The target is an OB domain-containing protein from Candidatus Aenigmatarchaeota archaeon.

Target sequence: MAGFKTEPSVWRRVSEINPNLDTRVRILGKIIDPQEGFFVMDDGSGNITVSYSDESPKPEELKQGLLVRVIGFVIPSEPIELQAEIIHDMSKLNTKYLDILRS

Starting nanobody, numbered sequentially along the chain: QVQLVESGGGLVQAGGSLRLSCAASGFTGRILAEAWYRQAPGKEREWVAAINPKGIEERYADSVKGRFTISRDNAKNTVYLQMNSLKPEDTAVYYCNVIIRLLSGRLEDYWGQGTQVTVSA

A model of the two together, with the target as the first chain:
């Protein structure tokens, strides 16, 4: 009868996402194909489609080349997709802060 | 508070069928996405079937394609897994996972406690 919530998100590279085990992930990468209601992003290890809605916290403009961190739910399939919970604009990211953001 | 109630598991002979249900209640909002997973003793959990949140595409693991069908009754906020031509290797605890958009705009997901499916030779 009872439900329970998924554990906190984990840091992943796109190529590391396991659709059987990972349910909530953090990904850092660049938008390479912005579309209405979704975009494709690339993190150097692979590409992944990220769906979002107007209700999701996100930057005002999701343009090609924007560095973003996506916190989202894994949609198991081939190819894997994400349903974004939050999208952060990371364009001001200093590389020395990456380990802090990934923890 | 959100509740997920899974049902429909049981003991069945190979070649038989079962229909699993996952009823969601206790929330104000909408279901965006749903999936079924399973875990056999001594094995890692694996996804079985999902409905894509962009709409209506059903997705299946290769091991169940053509035998299992995922569906949703929006009026009842209930997700189903129709399992046909069952095999002993389908024996597992089956879990429902749903992603809900609350009226606040926040996304949350929930897991059921699982229902046992046992397929005998």
């Amino acid at each position: 009868m009872a439900g329970f919530k998924t554990e906190p998100s984990v840091w992943r590279r796109v190529s590391e996402i396991n659709p059987n085990l990972d349910t909530r992930v953090r990904i850092l990468g660049k938008i390479i194909d912005p579309q209405e209601g979704f975009f494709v992003m690339d993190d150097g290890s692979g590409n992944i489609t990220v769906s979002y809605s107007d209700e999701s916290p996100k930057p005002e403009e999701l343009k090609q080349g924007l560095l973003v961190r996506v916190i989202g739910f894994v949609i198991p399939s081939e190819p894997i997709e994400l349903q974004a919970e939050i999208i952060h604009d990371m364009s001001k990211l200093n590389t020395k802060y990456l380990d802090i953001l990934r923890s | 508070q959100v509740q997920l109630v899974e049902s429909g598991g049981g003991l069945v002979q190979a070649g038989g069928s079962l229909r699993l249900s996952c009823a969601a209640s206790g929330f104000t909002g909408r279901i965006l996405a749903e999936a079924w997973y399973r875990q056999a003793p001594g094995k890692e959990r694996e996804w079985v079937a999902a409905i894509n949140p962009k709409g209506i595409e059903e997705r299946y693991a290769d091991s169940v394609k053509g035998r299992f069908t995922i569906s949703r009754d929006n009026a009842k906020n209930t997700v189903y897994l129709q399992m046909n031509s069952l095999k002993p290797e389908d024996t597992a605890v089956y879990y429902c996972n749903v992603i809900i958009r609350l009226l606040s705009g926040r996304l949350e997901d929930y897991w059921g406690q699982g229902t046992q499916v046992t397929v005998s030779a």

All structures and binding effects here are model predictions, not experimental findings.

## Across the three loops

The template, meaning the best design so far, begins as the starting nanobody. What if we mutate its Arg30 to Tyr, Ala35 to Asn, Pro53 to Thr and Ile99 to Pro? Arg30 forms a salt bridge with target Glu55, and the others rest against target Pro76, Ile75 and Phe73, respectively.

The set is expected to hurt greatly. No reliable complex emerges, and the blame cannot be divided.

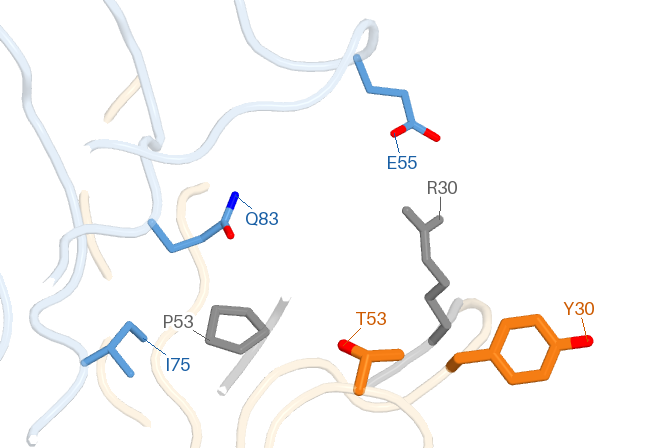
Arg30 to Tyr and Pro53 to Thr, overlaid near target Glu55 and Ile75, with old side chains gray, new ones orange and target residues blue. Here and below, any dashes link polar atoms that lie close in one sampled model; only those that persist from model to model count as bonds in the text.

## Along CDR3

How about Arg101 to Pro, Gly105 to Ala, Leu107 to Ile and Asp109 to Tyr? Arg101 binds the target's Ser53 and Glu55, Gly105 grazes Glu55, Leu107 and Asp109 meet Phe73, and Asp109 hydrogen-bonds to Thr6.

We expect this to hurt, and the binding mode becomes uncertain. Proline cannot keep arginine's salt bridge, which may contribute.

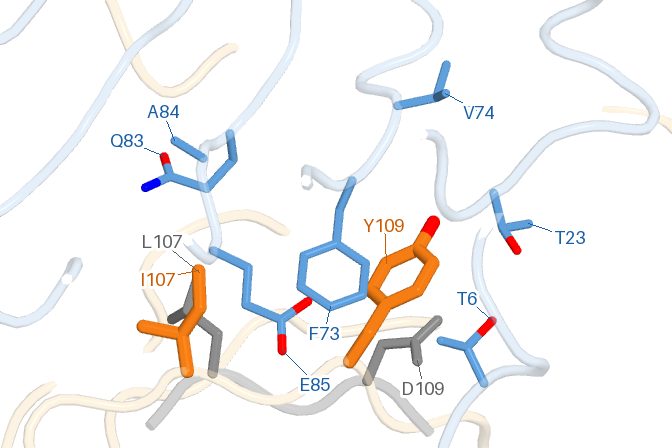
Asp109 to Tyr and Leu107 to Ile near target Thr6, Phe73 and Glu85.

## Position 52

In CDR2, Asn52 hydrogen-bonds to target Glu81. What does Asn52 to Asp do?

It is expected to hurt badly, leaving no dependable pose. Aspartate probably replaces a hydrogen-bond donor with a charge that repels the glutamate.

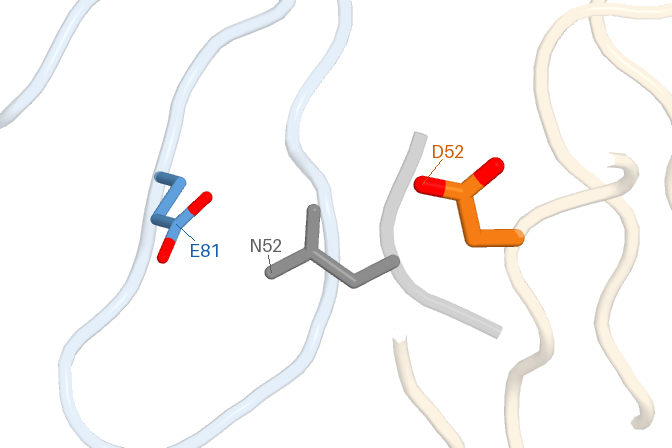
Asn52 to Asp, overlaid near target Glu81.

## CDR2 with CDR3

What follows from Asn52 to Tyr, Lys54 to Gln, Ile99 to Met and Glu108 to Tyr? The old residues contact the target's Glu81, Phe38, Phe73 and Lys5, respectively, the last through a salt bridge.

Binding is expected to suffer heavily. Without a trustworthy structure, the cause stays open.

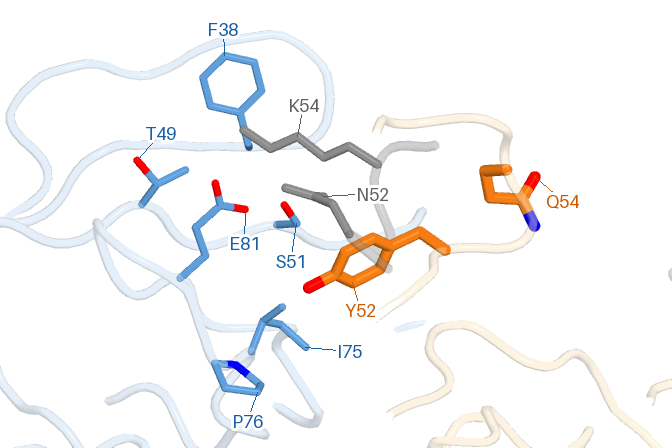
Lys54 to Gln and Asn52 to Tyr, overlaid near target Phe38 and Glu81.

## Position 99

Ile99 in CDR3 lies against target Phe73. Does Ile99 to Val, one carbon fewer, matter?

Yes, it is expected to hurt greatly, and no clear pose remains. In this template, valine may leave the aromatic ring too loosely covered.

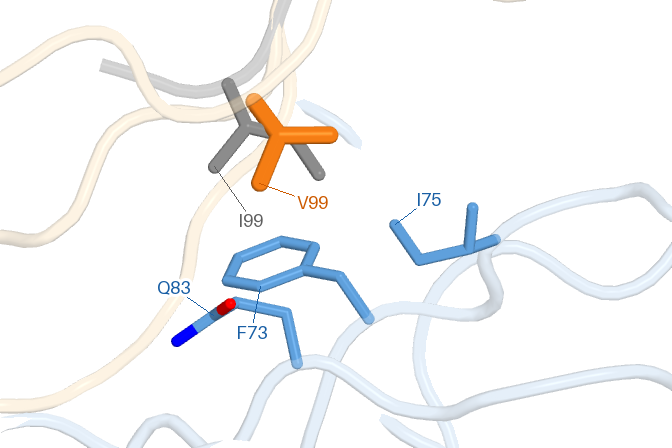
Ile99 to Val, overlaid near target Phe73, Ile75 and Gln83.

## Position 32

Leu32 in CDR1 leans on target Gln83. What happens with Leu32 to Gly?

The expected harm is large, with no convincing complex. Glycine removes the packing side chain and may also loosen the loop.

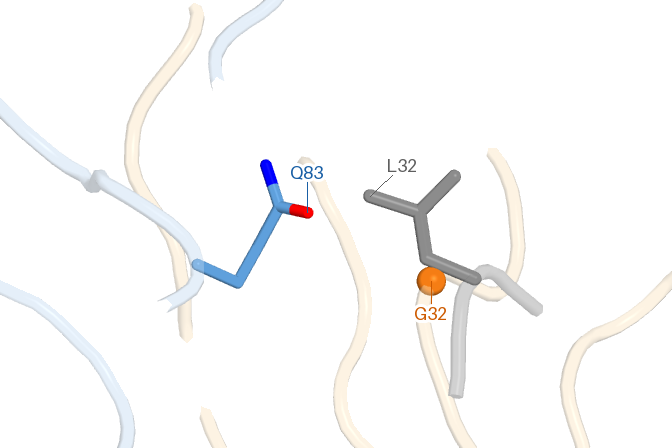
Leu32 to Gly, overlaid near target Gln83.

## An isomer at 99

What about Ile99 to Leu, which keeps the size of the side chain facing target Phe73?

This is expected to hurt severely, and the binder finds no settled position. Shape apparently matters here as well as hydrophobicity.

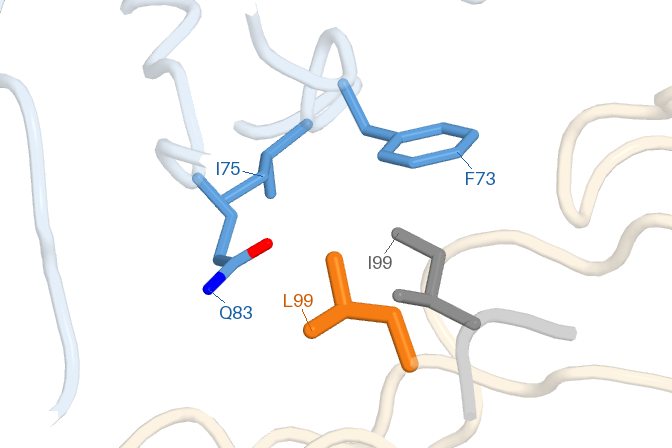
Ile99 to Leu near target Phe73, Ile75 and Gln83.

## CDR1 with CDR3

Now take Leu32 to Met, Arg101 to Tyr, Leu107 to Phe and Tyr110 to Asn. The originals touch the target's Gln83, Ser53 and Glu55, Phe73, and Lys5, respectively. How does the variant fare?

It is expected to hurt greatly and yields no credible pose. Losing Arg101's charge is one unisolated suspect.

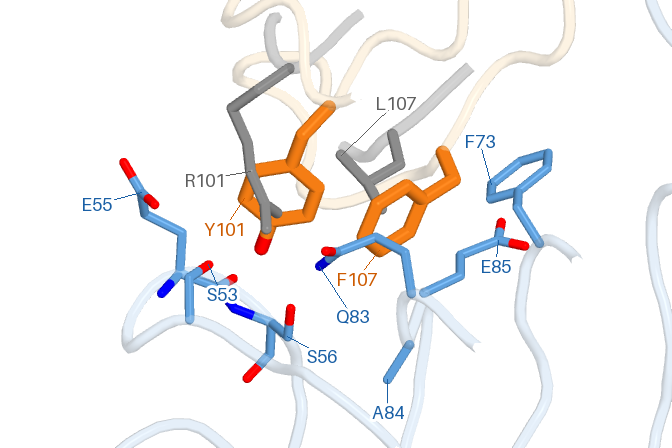
Leu107 to Phe and Arg101 to Tyr, overlaid near target Glu55, Phe73 and Glu85.

## Position 35

Ala35 in CDR1 sits against target Pro76. What does Ala35 to Val bring?

It is expected to help, and the variant becomes the template. Val35 still meets Pro76, perhaps more snugly. Binder Pro53 gains contact with target Gln83, while Ala50 eases off Pro76 and Asp109 loses its bond to the target's Thr6 backbone.

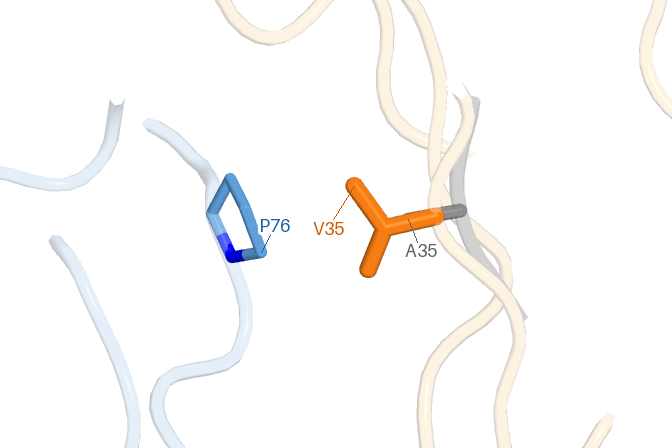
Ala35 to Val beside target Pro76.

## Position 97

Asn97 in CDR3 has no lasting contact with the target. Does Asn97 to Gly make a difference?

We expect it to hurt greatly, with the pose left in doubt. Contacts do not explain this; glycine may destabilize the loop's base.

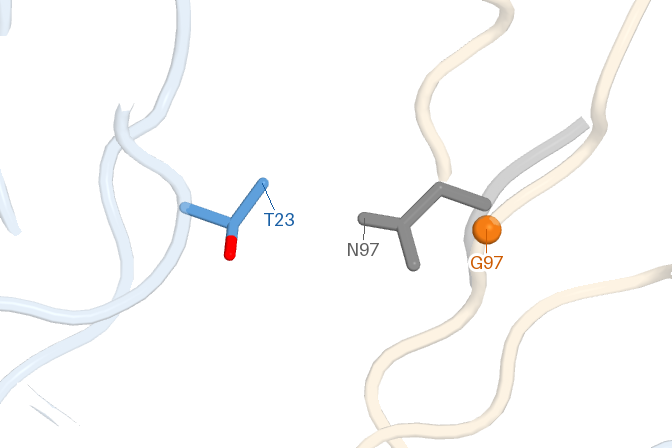
Asn97 to Gly near target Thr23.

## Position 109

Asp109 in CDR3 hydrogen-bonds to target Thr6 and presses on Thr6 and Phe73. What comes of Asp109 to Ala?

The mutation is expected to help and is carried forward. Ala109 keeps the Phe73 contact, its backbone bonds to Thr6's backbone and side chain, and binder Asn97 now bonds to Thr6 too. A small, uncharged residue probably lets the backbones approach without burying a carboxylate.

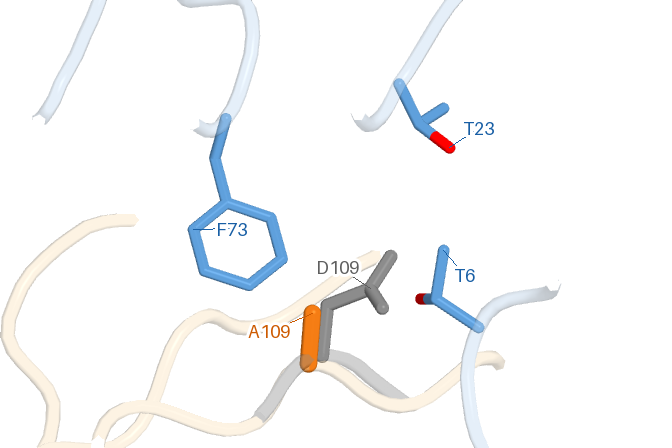
Asp109 to Ala near target Thr6, Thr23 and Phe73.

## Side chains of CDR3

Suppose we combine Ile99 to Tyr, Arg101 to Lys, Leu107 to Arg and Glu108 to Gln? Ile99 touches target Phe73; Arg101 binds Ser53, Glu55 and Ser56; Leu107 meets Phe73 and Glu85; and Glu108 pairs with Lys5.

Together they are expected to hurt. Tyr99 adds target Gln83, and Arg107 trades Phe73 for Ser53. Lys101 keeps only the Glu55 salt bridge, Gln108 merely brushes the target, and binder Leu32, Asn52 and Asn97 lose contacts. These losses may outweigh the gains.

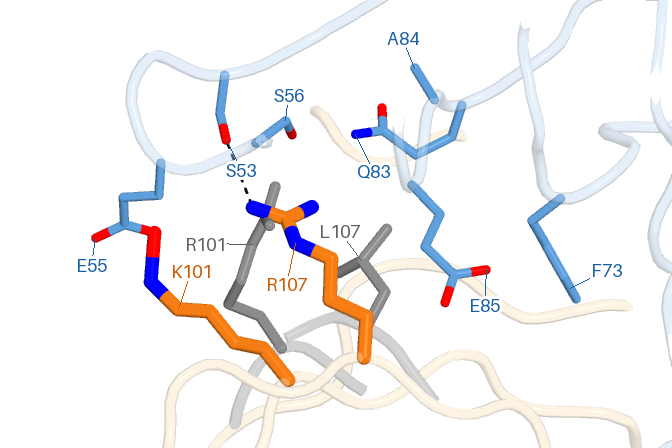
Leu107 to Arg and Arg101 to Lys near target Ser53, Glu55 and Glu85.

## Position 106

Arg106 in CDR3 makes no persistent target contact. What should Arg106 to His do?

Essentially no change is expected, and the template stays. Histidine also remains unengaged, which probably explains the indifference.

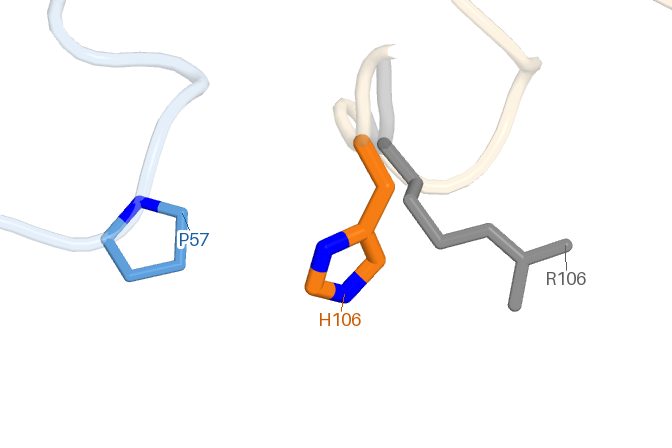
Arg106 to His near target Pro57.

## Neighbors in CDR1 and CDR3

Consider Leu32 to Val, Ala33 to Phe, Ile99 to Val and Arg106 to His. Leu32 touches target Gln83, Ala33 skims Ile75, Ile99 meets Phe73, and Arg106 is free. What is their joint effect?

They are expected to help, and all enter the template. Phe33 spreads over the target's Phe73, Val74, Ile75 and Gln83, both valines keep their predecessors' partners, and His106 grazes Glu85. Binder Glu108 switches from target Lys5 to Arg24, and Arg101 releases Ser53.

Val99 alone is expected to hurt in the starting design, so context matters. The new ring may fill space the valines leave, though no variant isolates it.

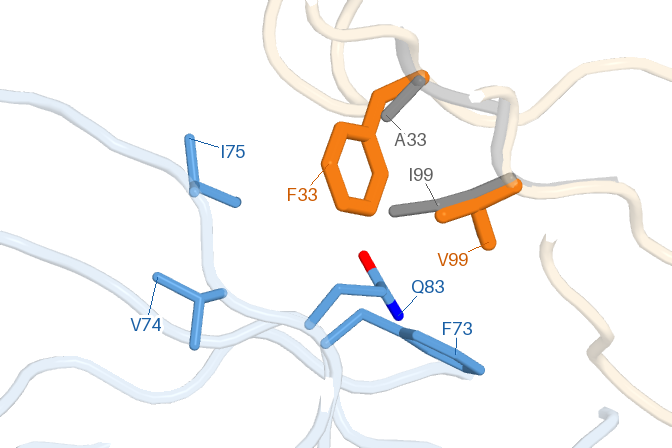
Ala33 to Phe and Ile99 to Val near target Phe73, Val74, Ile75 and Gln83.

## Position 107

Leu107 in CDR3 rests on target Phe73 and Glu85. Does Leu107 to Met alter things?

Expected binding is about the same, so leucine stays. Met107 keeps both contacts and adds backbone hydrogen bonds to target Arg24 and Glu85, but binder Asn97 loses Thr6. The shifts may cancel.

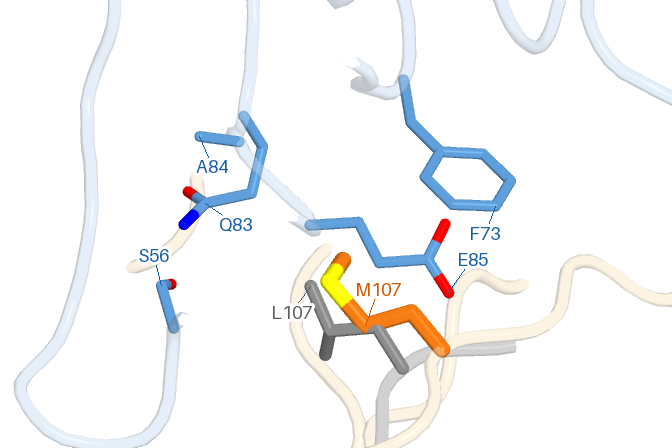
Leu107 to Met near target Phe73 and Glu85.

## Position 53

Pro53 in CDR2 lies against target Ile75 and Gln83. What about Pro53 to Val?

It is expected neither to help nor to hurt, and proline remains. Val53 holds no stable contact, suggesting that this packing contributes little here.

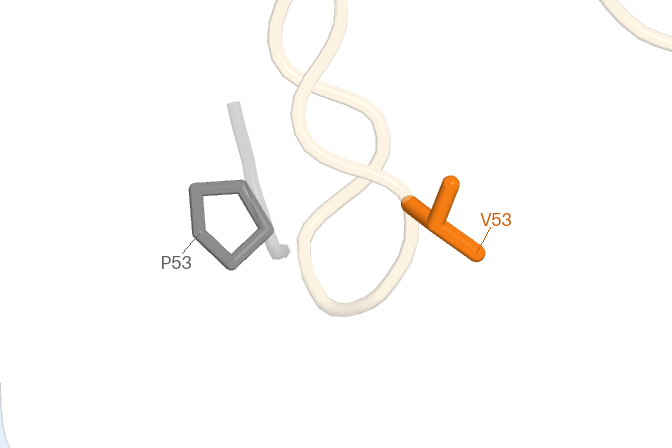
Pro53 to Val, with the template overlaid on the variant and no target residue close enough to draw.

## Length at 35

Val35 contacts target Pro76. What does the longer side chain of Val35 to Met do?

We expect it to hurt greatly. Met35 still touches Pro76, but binder Phe33 loses target Phe73 and Val74, and framework Trp47 loses Pro19. Valine seems to fill a space that methionine overfills.

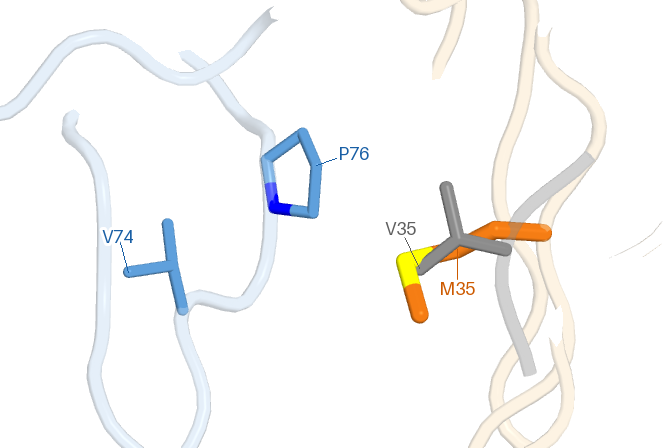
Val35 to Met near target Val74 and Pro76.

## Trimming side chains

What results from Phe33 to Leu, Ala50 to Gly, Arg101 to Lys and Leu107 to Gly? Phe33 covers the target's Phe73 to Ile75 and Gln83, Ala50 grazes Pro76, Arg101 binds Glu55 and Ser56, and Leu107 meets Phe73 and Glu85.

This variant is expected to hurt badly. Leu33 retains only Ile75, Gly50 touches nothing consistently, Lys101 loses the salt bridge, and Gly107 offers just a backbone bond to Glu85. Lost packing and charge pairing probably share the blame.

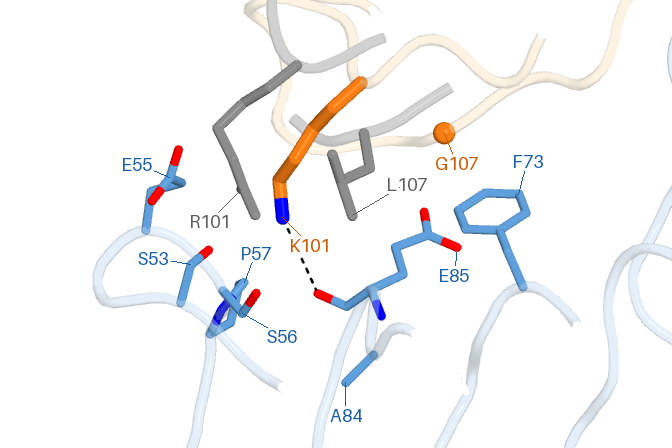
Arg101 to Lys and Leu107 to Gly near target Glu55, Phe73 and Glu85.

## What the target favors

The best design carries Leu32 to Val, Ala33 to Phe, Ala35 to Val, Ile99 to Val, Arg106 to His and Asp109 to Ala. It is predicted to bind far better than the start, with a confidently modelled interface.

Final sequence: QVQLVESGGGLVQAGGSLRLSCAASGFTGRIVFEVWYRQAPGKEREWVAAINPKGIEERYADSVKGRFTISRDNAKNTVYLQMNSLKPEDTAVYYCNVVIRLLSGHLEAYWGQGTQVTVSA

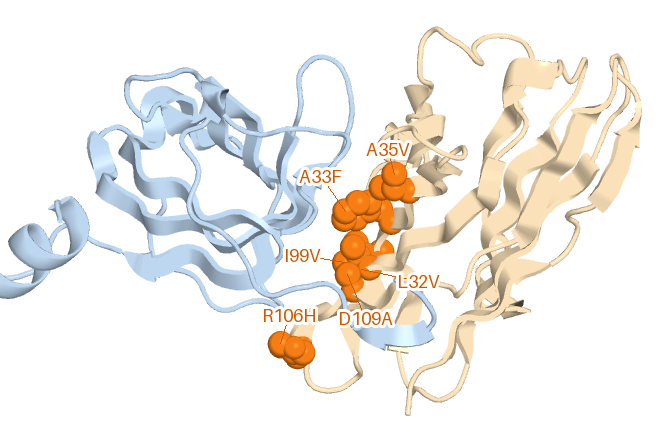
The final complex, with the target pale blue, the binder pale orange and the mutated side chains as orange spheres.

The predictions favor fitted hydrophobic cover over the target's Phe73 to Pro76 and Gln83: an aromatic ring at binder position 33 with valines at 32 and 99, valine at 35, and leucine or methionine at 107. Small, uncharged Ala109 suits backbone bonding to target Thr6.

Around this core, the favored design pairs binder Arg30 and Arg101 with target Glu55, Arg59 with Glu81, and Glu108 with Arg24, though these pairs are not tested singly. Framework Tyr37, Arg45 and Trp47 hold the target's Pro19 to Leu21 loop, and Trp111 bonds to the Phe4 backbone. Binder positions 53 and 106 tolerate the single mutations tried.

The predictions argue against aspartate at binder position 52, facing target Glu81, glycine at 32 or 97, a long side chain at 35, and changing Ile99 without its neighbors.